The starting design was a 91-residue helical minibinder set against a lysozyme from Chromadorea, with its third helix supplying most of the interface.

Target sequence: MVKFQDSDKCLEAIAKQESGGNKNIGCVMDKGSLSCGQFQIKLPYYKDAGEPGRQPGQPVEDAWKQCANDYSCAATSVKNYFDRYQNKCPDVPPCEAMARLHNGGPNGCNKSATDVYWNGVKDKL

Starting binder: QKKEKLSKEEFKKALKAAKKEFGKKAKKYMSEELKDVAEKNREKIYSEVEKGLYENDNYDDPKNLKQVLLNKMIKIFQELFEEKEEKEEKQ

Co-folded model of the target and the binder:
């Protein structure tokens, strides 16, 4: 497992790709479900990321929206998701892996369809 | 901060700009196979983005709407390409 040091620049580029860095975007309907915050995080993604910031007894849907709409918590979610699935991205540079996993899910690094998204993120570094 | 209400004209303008940018990114970043999928499905991609954001009352009034719409077009294209690859692997 590779720890992604100095991920702040990559995270900012991903947020710009997803929402233009709009701190007040809130939740947007996206293919039948909501995507929330600067990183446009969906509920299943939040769960896979270990539900950062969720309090005991808090409904997961409320915790997700609260976390996704706060940059720091959302960035933690993106890093946790990367940590969880980076083993599926052997020999992929860390920021590329983070972006492709964020865009394409657990197999995003192996999908040529994530090329356009990654180039968009790379152009914002 | 206060949410800004989205007018129909602002939505249409952002959508038009996102379509133009999607075409530019396809030319710049897609292989011929990827471009073929995008071109054959262009109207489906645009229609699904429009329906998802415009016809649902659940969206917020987001700033930088062009970039949000563009990113959603990329995601819909990605799904369509993955469906094509799955069919070819079964054959």

Every structure and binding outcome here was computed, and none was measured. Below, target residues are always marked as such; the rest are the binder's.

Along helix 3, Q67 and N71 hydrogen-bonded to the target helix carrying Q17 and E18, while I74 and F81 rested on target V116 and A113. K72 paired with target D30, and E82 with target K111. On the flanks, Y29 in helix 1 reached target N119 and D123, and loop residue N56 lay against target M29. This design was the first baseline.

L34F/K75A was likely detrimental to binding relative to the baseline. L34 in helix 2 had grazed target S112 and D115, and K75 in helix 3 had just reached target E18, D30 and N103. The variant could not be placed reliably, so neither the added bulk nor the lost charge could be singled out.

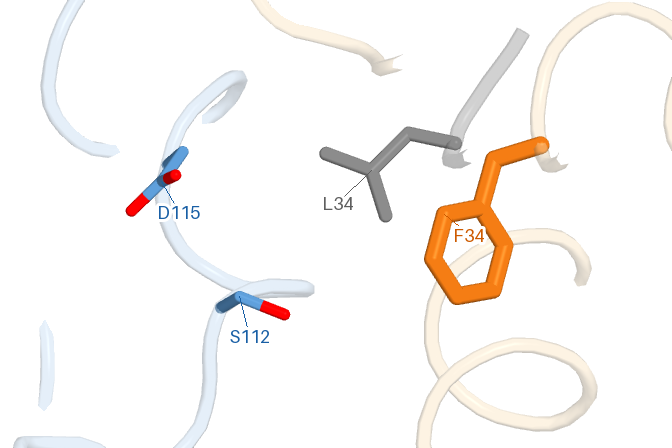
L34F, overlaid on the baseline pose near target S112 and D115, with the old side chain gray, the new one orange and target residues blue. In every panel, a dashed line is a polar contact in that particular model; the discussion ignores those that don't recur across predictions.

Predicted affinity for L53Y/Q67N was compromised. L53 in helix 2 had made no lasting contact, whereas Q67 had bonded to the backbone of target Q17. Asparagine may be too short for that bond, but the pose was uncertain and the tyrosine could also have been responsible.

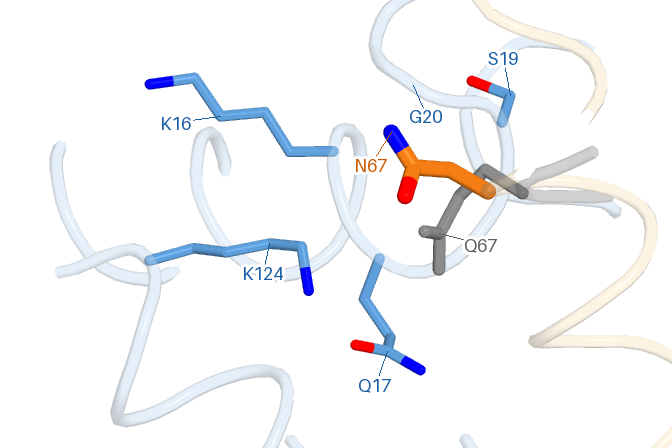
Q67N beside target K16, Q17, S19 and G20.

For modelled binding, G52F was highly beneficial, and it became the baseline. The glycine in helix 2 had offered the target nothing, while the phenylalanine lay against target strand residues V28 and D30. The ring probably filled empty space, and replacing glycine may also have steadied the helix.

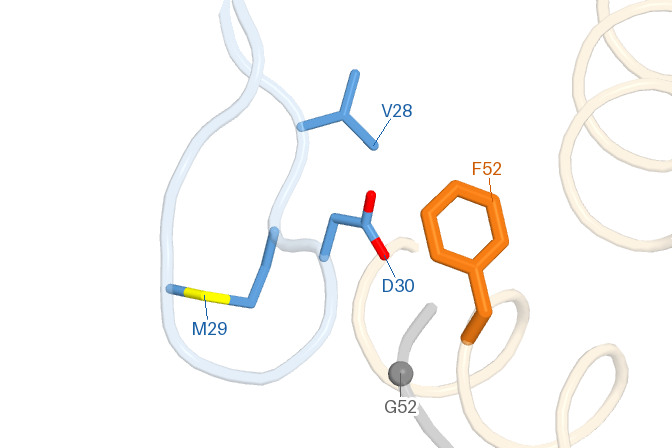
G52F beside target V28, M29 and D30.

As a variant of that baseline, F52G/F81R was predicted to be a far weaker binder. It removed the rings that had met target V28 and D30 on one side and target A113 on the other, and no dependable pose emerged. Since the start had docked with G52, the arginine probably added to the damage.

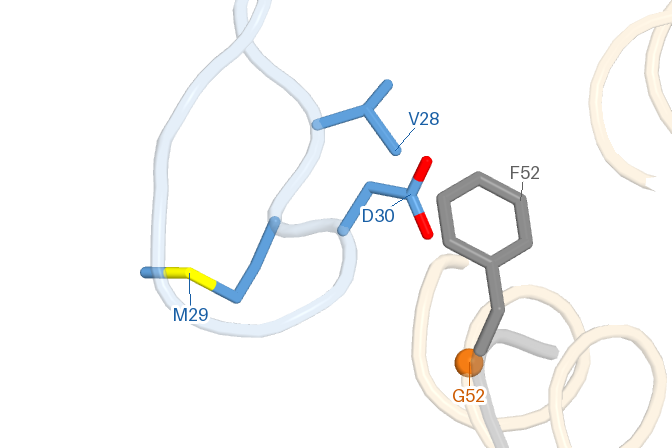
F52G with target V28, M29 and D30.

L34M was likely beneficial for binding, and was carried forward. Where leucine had only brushed target S112 and D115, methionine settled against both, presumably through its longer, more flexible chain. Elsewhere, K75 gained a salt bridge to target E18.

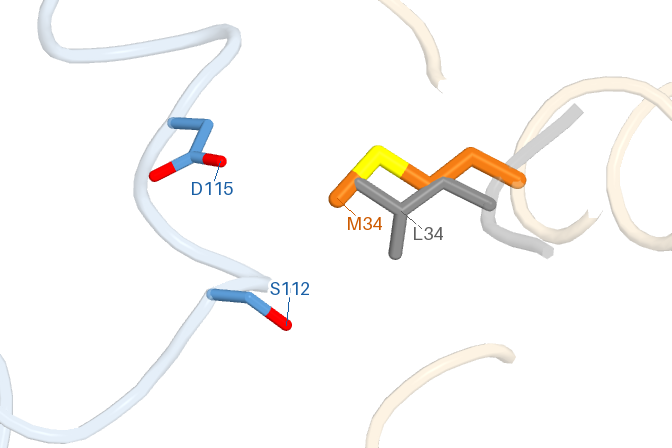
L34M next to target S112 and D115.

Computed affinity for Q67R/N71R was severely compromised. Q67 had bonded to the backbone of target Q17, and N71 to target Q17 and E18. The variant had no trustworthy pose to inspect, but long, charged arginines plausibly did not fit where the neutral amides had sat.

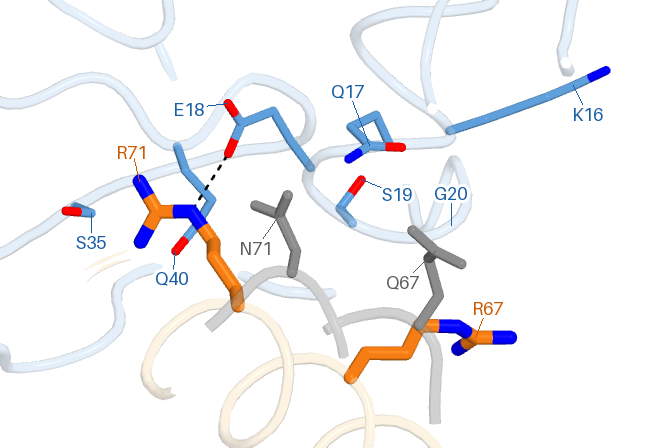
Q67R/N71R around target K16, Q17, E18, S19 and G20.

For predicted binding, M34I/K75Y was very harmful. Isoleucine fell back to glancing contact with target S112 and D115. Tyrosine traded the salt bridge with target E18 for a hydrogen bond and leaned on target N103 and Y117. That extra packing apparently could not make up for the lost charge pair, the lost methionine, or both.

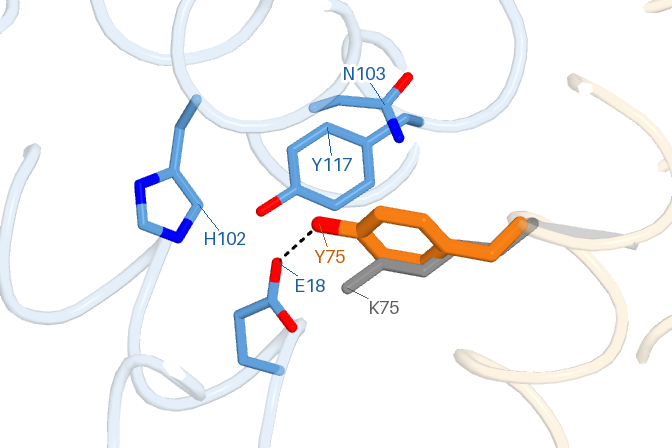
K75Y among target E18, H102, N103 and Y117.

Q1H was expected to bind about as well as the baseline, and was not kept. Although Q1 had touched target N24 at the start, by now neither glutamine nor histidine held a contact from the end of the chain.

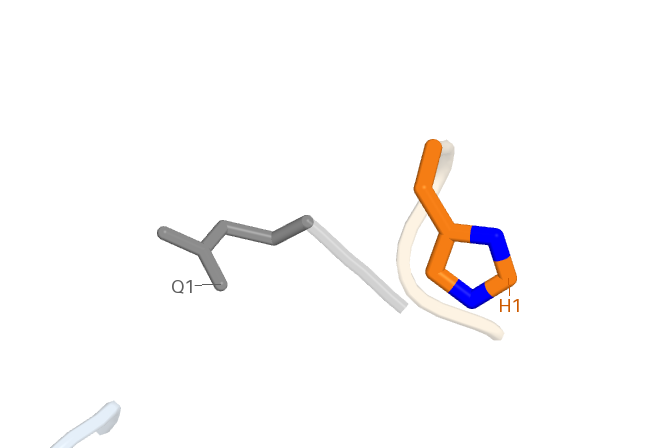
Q1H, with the earlier binder overlaid on the new pose and no target residue near enough to draw.

E85K was likely neutral for binding, and the baseline stood. The glutamate, late in helix 3, had hydrogen-bonded to target S112, and lysine found no stable partner. That peripheral bond seemed to be worth little.

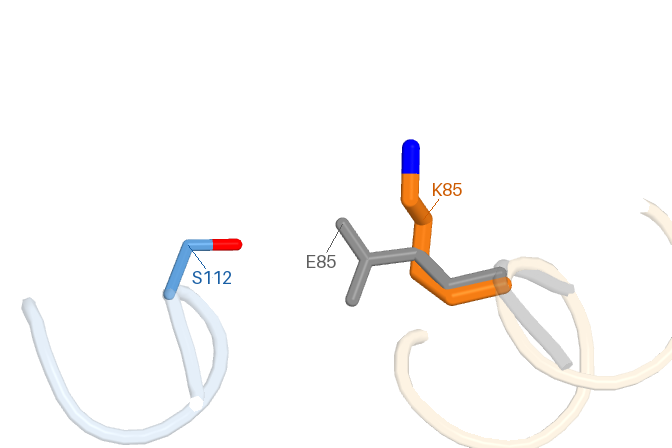
E85K near target S112.

Predicted affinity for K25G/N56E fell sharply. K25 had formed a salt bridge with target D123, and N56 had nestled against target V28 and M29, bonding to the latter's backbone. No clear docking emerged. Glycine would forfeit the bridge and might loosen helix 1, while glutamate might suit the target strand poorly.

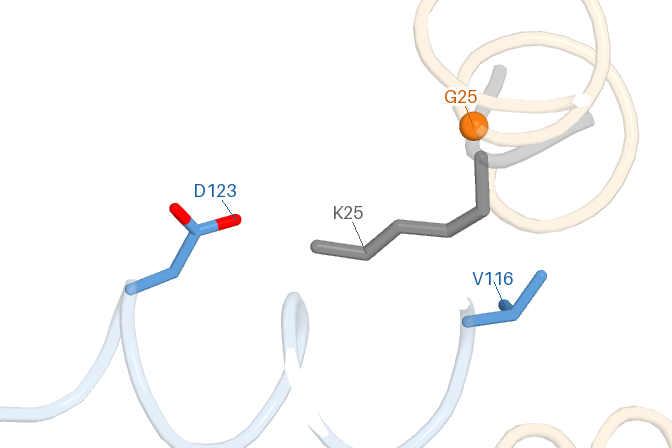
K25G, overlaid on the baseline pose, with target V116 and D123.

For modelled binding, E82W was inconsequential and was left behind. Tryptophan gave up the salt bridge to target K111 while spreading over target K111, A113 and T114. The added packing may have roughly offset the lost charge pair.

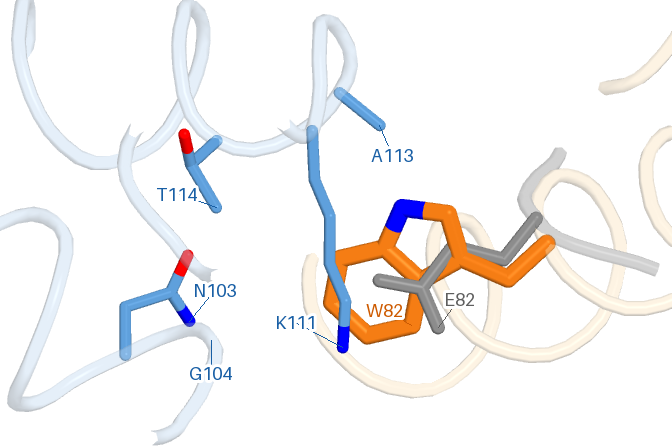
E82W beside target K111, A113 and T114.

Y29R/E55F was a weaker binder than the baseline in the predictions. Arginine still touched target N119, but replaced tyrosine's packing and hydrogen bond at target D123 with a salt bridge, while K25 lost its own bridge there. The charge pair had thus perhaps only moved. E55 had skimmed target M29, and phenylalanine made no lasting contact.

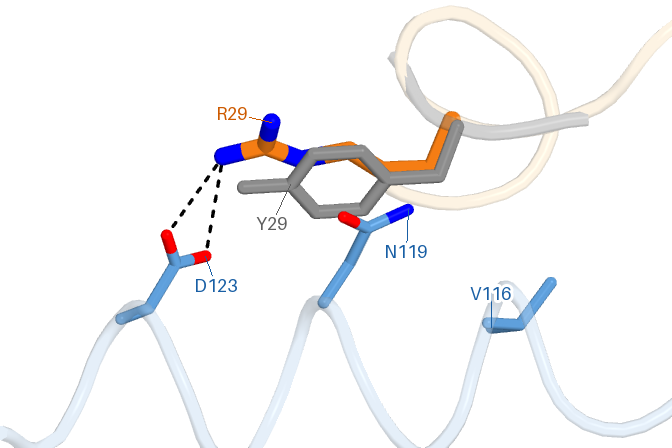
Y29R with target V116, N119 and D123.

E55Q/K72R was likely neutral relative to the baseline, and was not adopted. Glutamine skimmed target M29 as glutamate had. Arginine kept the bridge to target D30 and added some packing, but remained near the like charge of target K31, so the chemistry hardly changed.

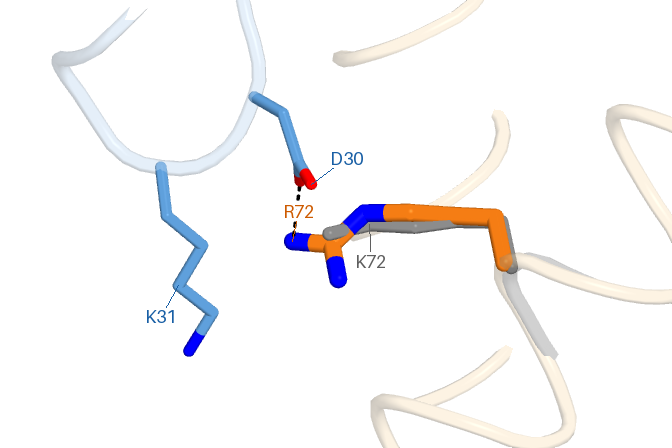
K72R next to target D30 and K31.

Computed affinity for F52G, now made alone on the baseline containing M34, was compromised. The packing against target V28 and D30 vanished, and a new bond from N58 to the backbone of target C27 evidently did not compensate. This supported the value of the ring itself.

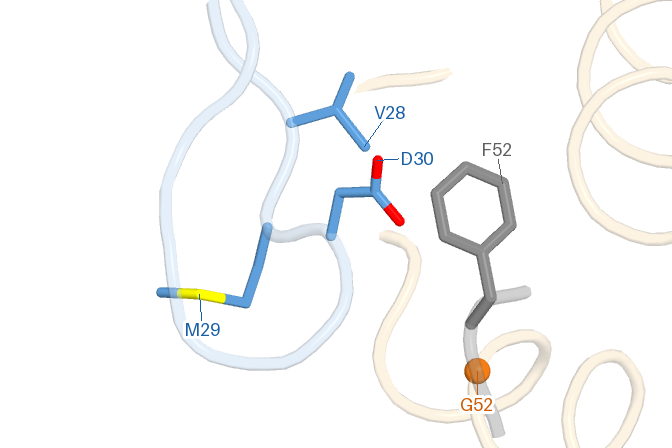
F52G facing target V28, M29 and D30.

For predicted binding, Y59F/N64A was beneficial, and both changes entered the baseline. Loop residue Y59 had scarcely reached target V28, whereas phenylalanine packed against it. In helix 3, alanine kept asparagine's contact with target N22 and added target G20. Shedding polar groups may have allowed a closer fit, though neither change was tested alone.

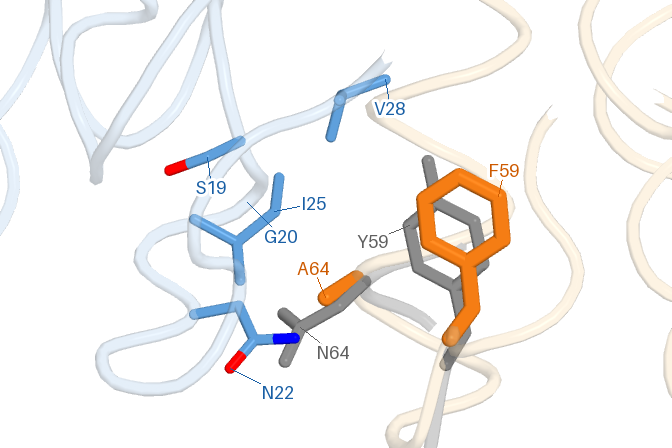
Y59F/N64A with target S19, G20, N22, I25 and V28.

As a variant of this baseline, Y29T/N71Y was predicted to bind far more weakly. Threonine retained target N119 but lost target D123, which K28 picked up through a salt bridge. Y71 still bonded to target E18, yet lost asparagine's hold on target Q17. Either loss could have explained the drop.

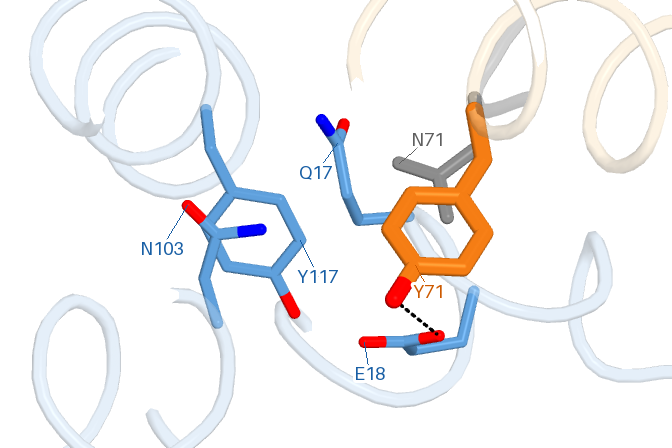
N71Y among target Q17, E18, N103 and Y117.

N56G/I74M was likely very detrimental to binding. Glycine exchanged asparagine's grip on target V28 and M29 for a backbone bond to target C27. Methionine kept isoleucine's contact with target V116 but not with target Y117. Packing thinned on both target surfaces, and the effects could not be separated.

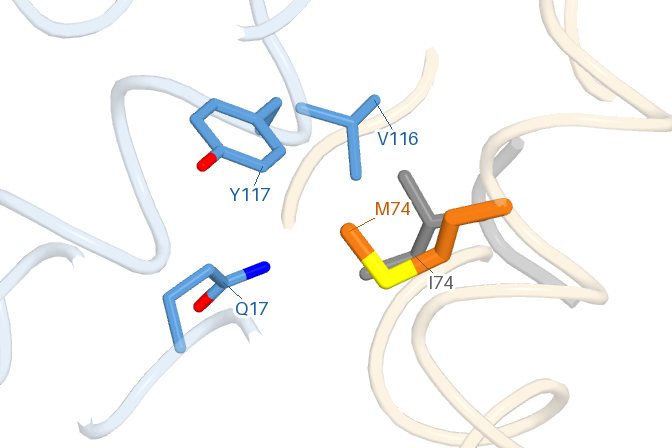
I74M beside target Q17, V116 and Y117.

The best design overall carried L34M/G52F/Y59F/A64 in place of the starting residues, the last through N64A. It had a confidently modelled interface and was predicted to bind far better than the start.

Final binder: QKKEKLSKEEFKKALKAAKKEFGKKAKKYMSEEMKDVAEKNREKIYSEVEKFLYENDNFDDPKALKQVLLNKMIKIFQELFEEKEEKEEKQ

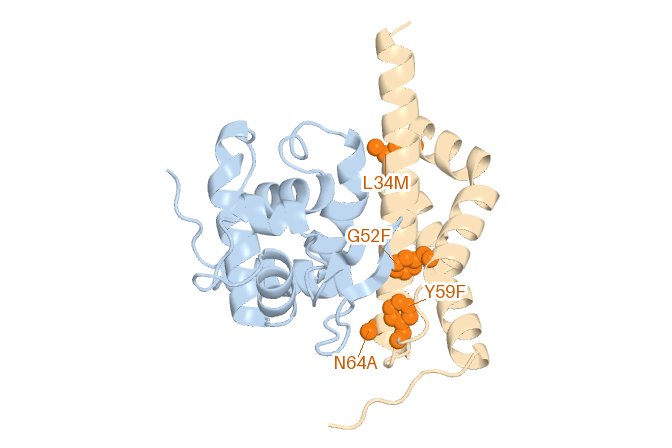
The final complex, with the target pale blue, the binder pale orange and side chains that differ from the start as orange spheres.

For this target, the predictions favored hydrophobic cover over the strand around target V28, most clearly from F52, with support from F59 paired with a small A64. At position 34 they preferred a flexible methionine reaching target S112 and D115. They also favored keeping the amides Q67 and N71 against target Q17 and E18, N56 on the target strand, positive K75 opposite target E18, K25 and Y29 at target D123, and hydrophobic I74 and F81 along the target helix bearing A113 and V116, although that evidence came from paired changes. Positions 1, 82 and 85 tolerated the replacements tried, as did 55 and 72 when changed conservatively. The predictions disfavored glycine at 52, along with variants that put glycine at 25 or 56 or bulky side chains in place of the central amides.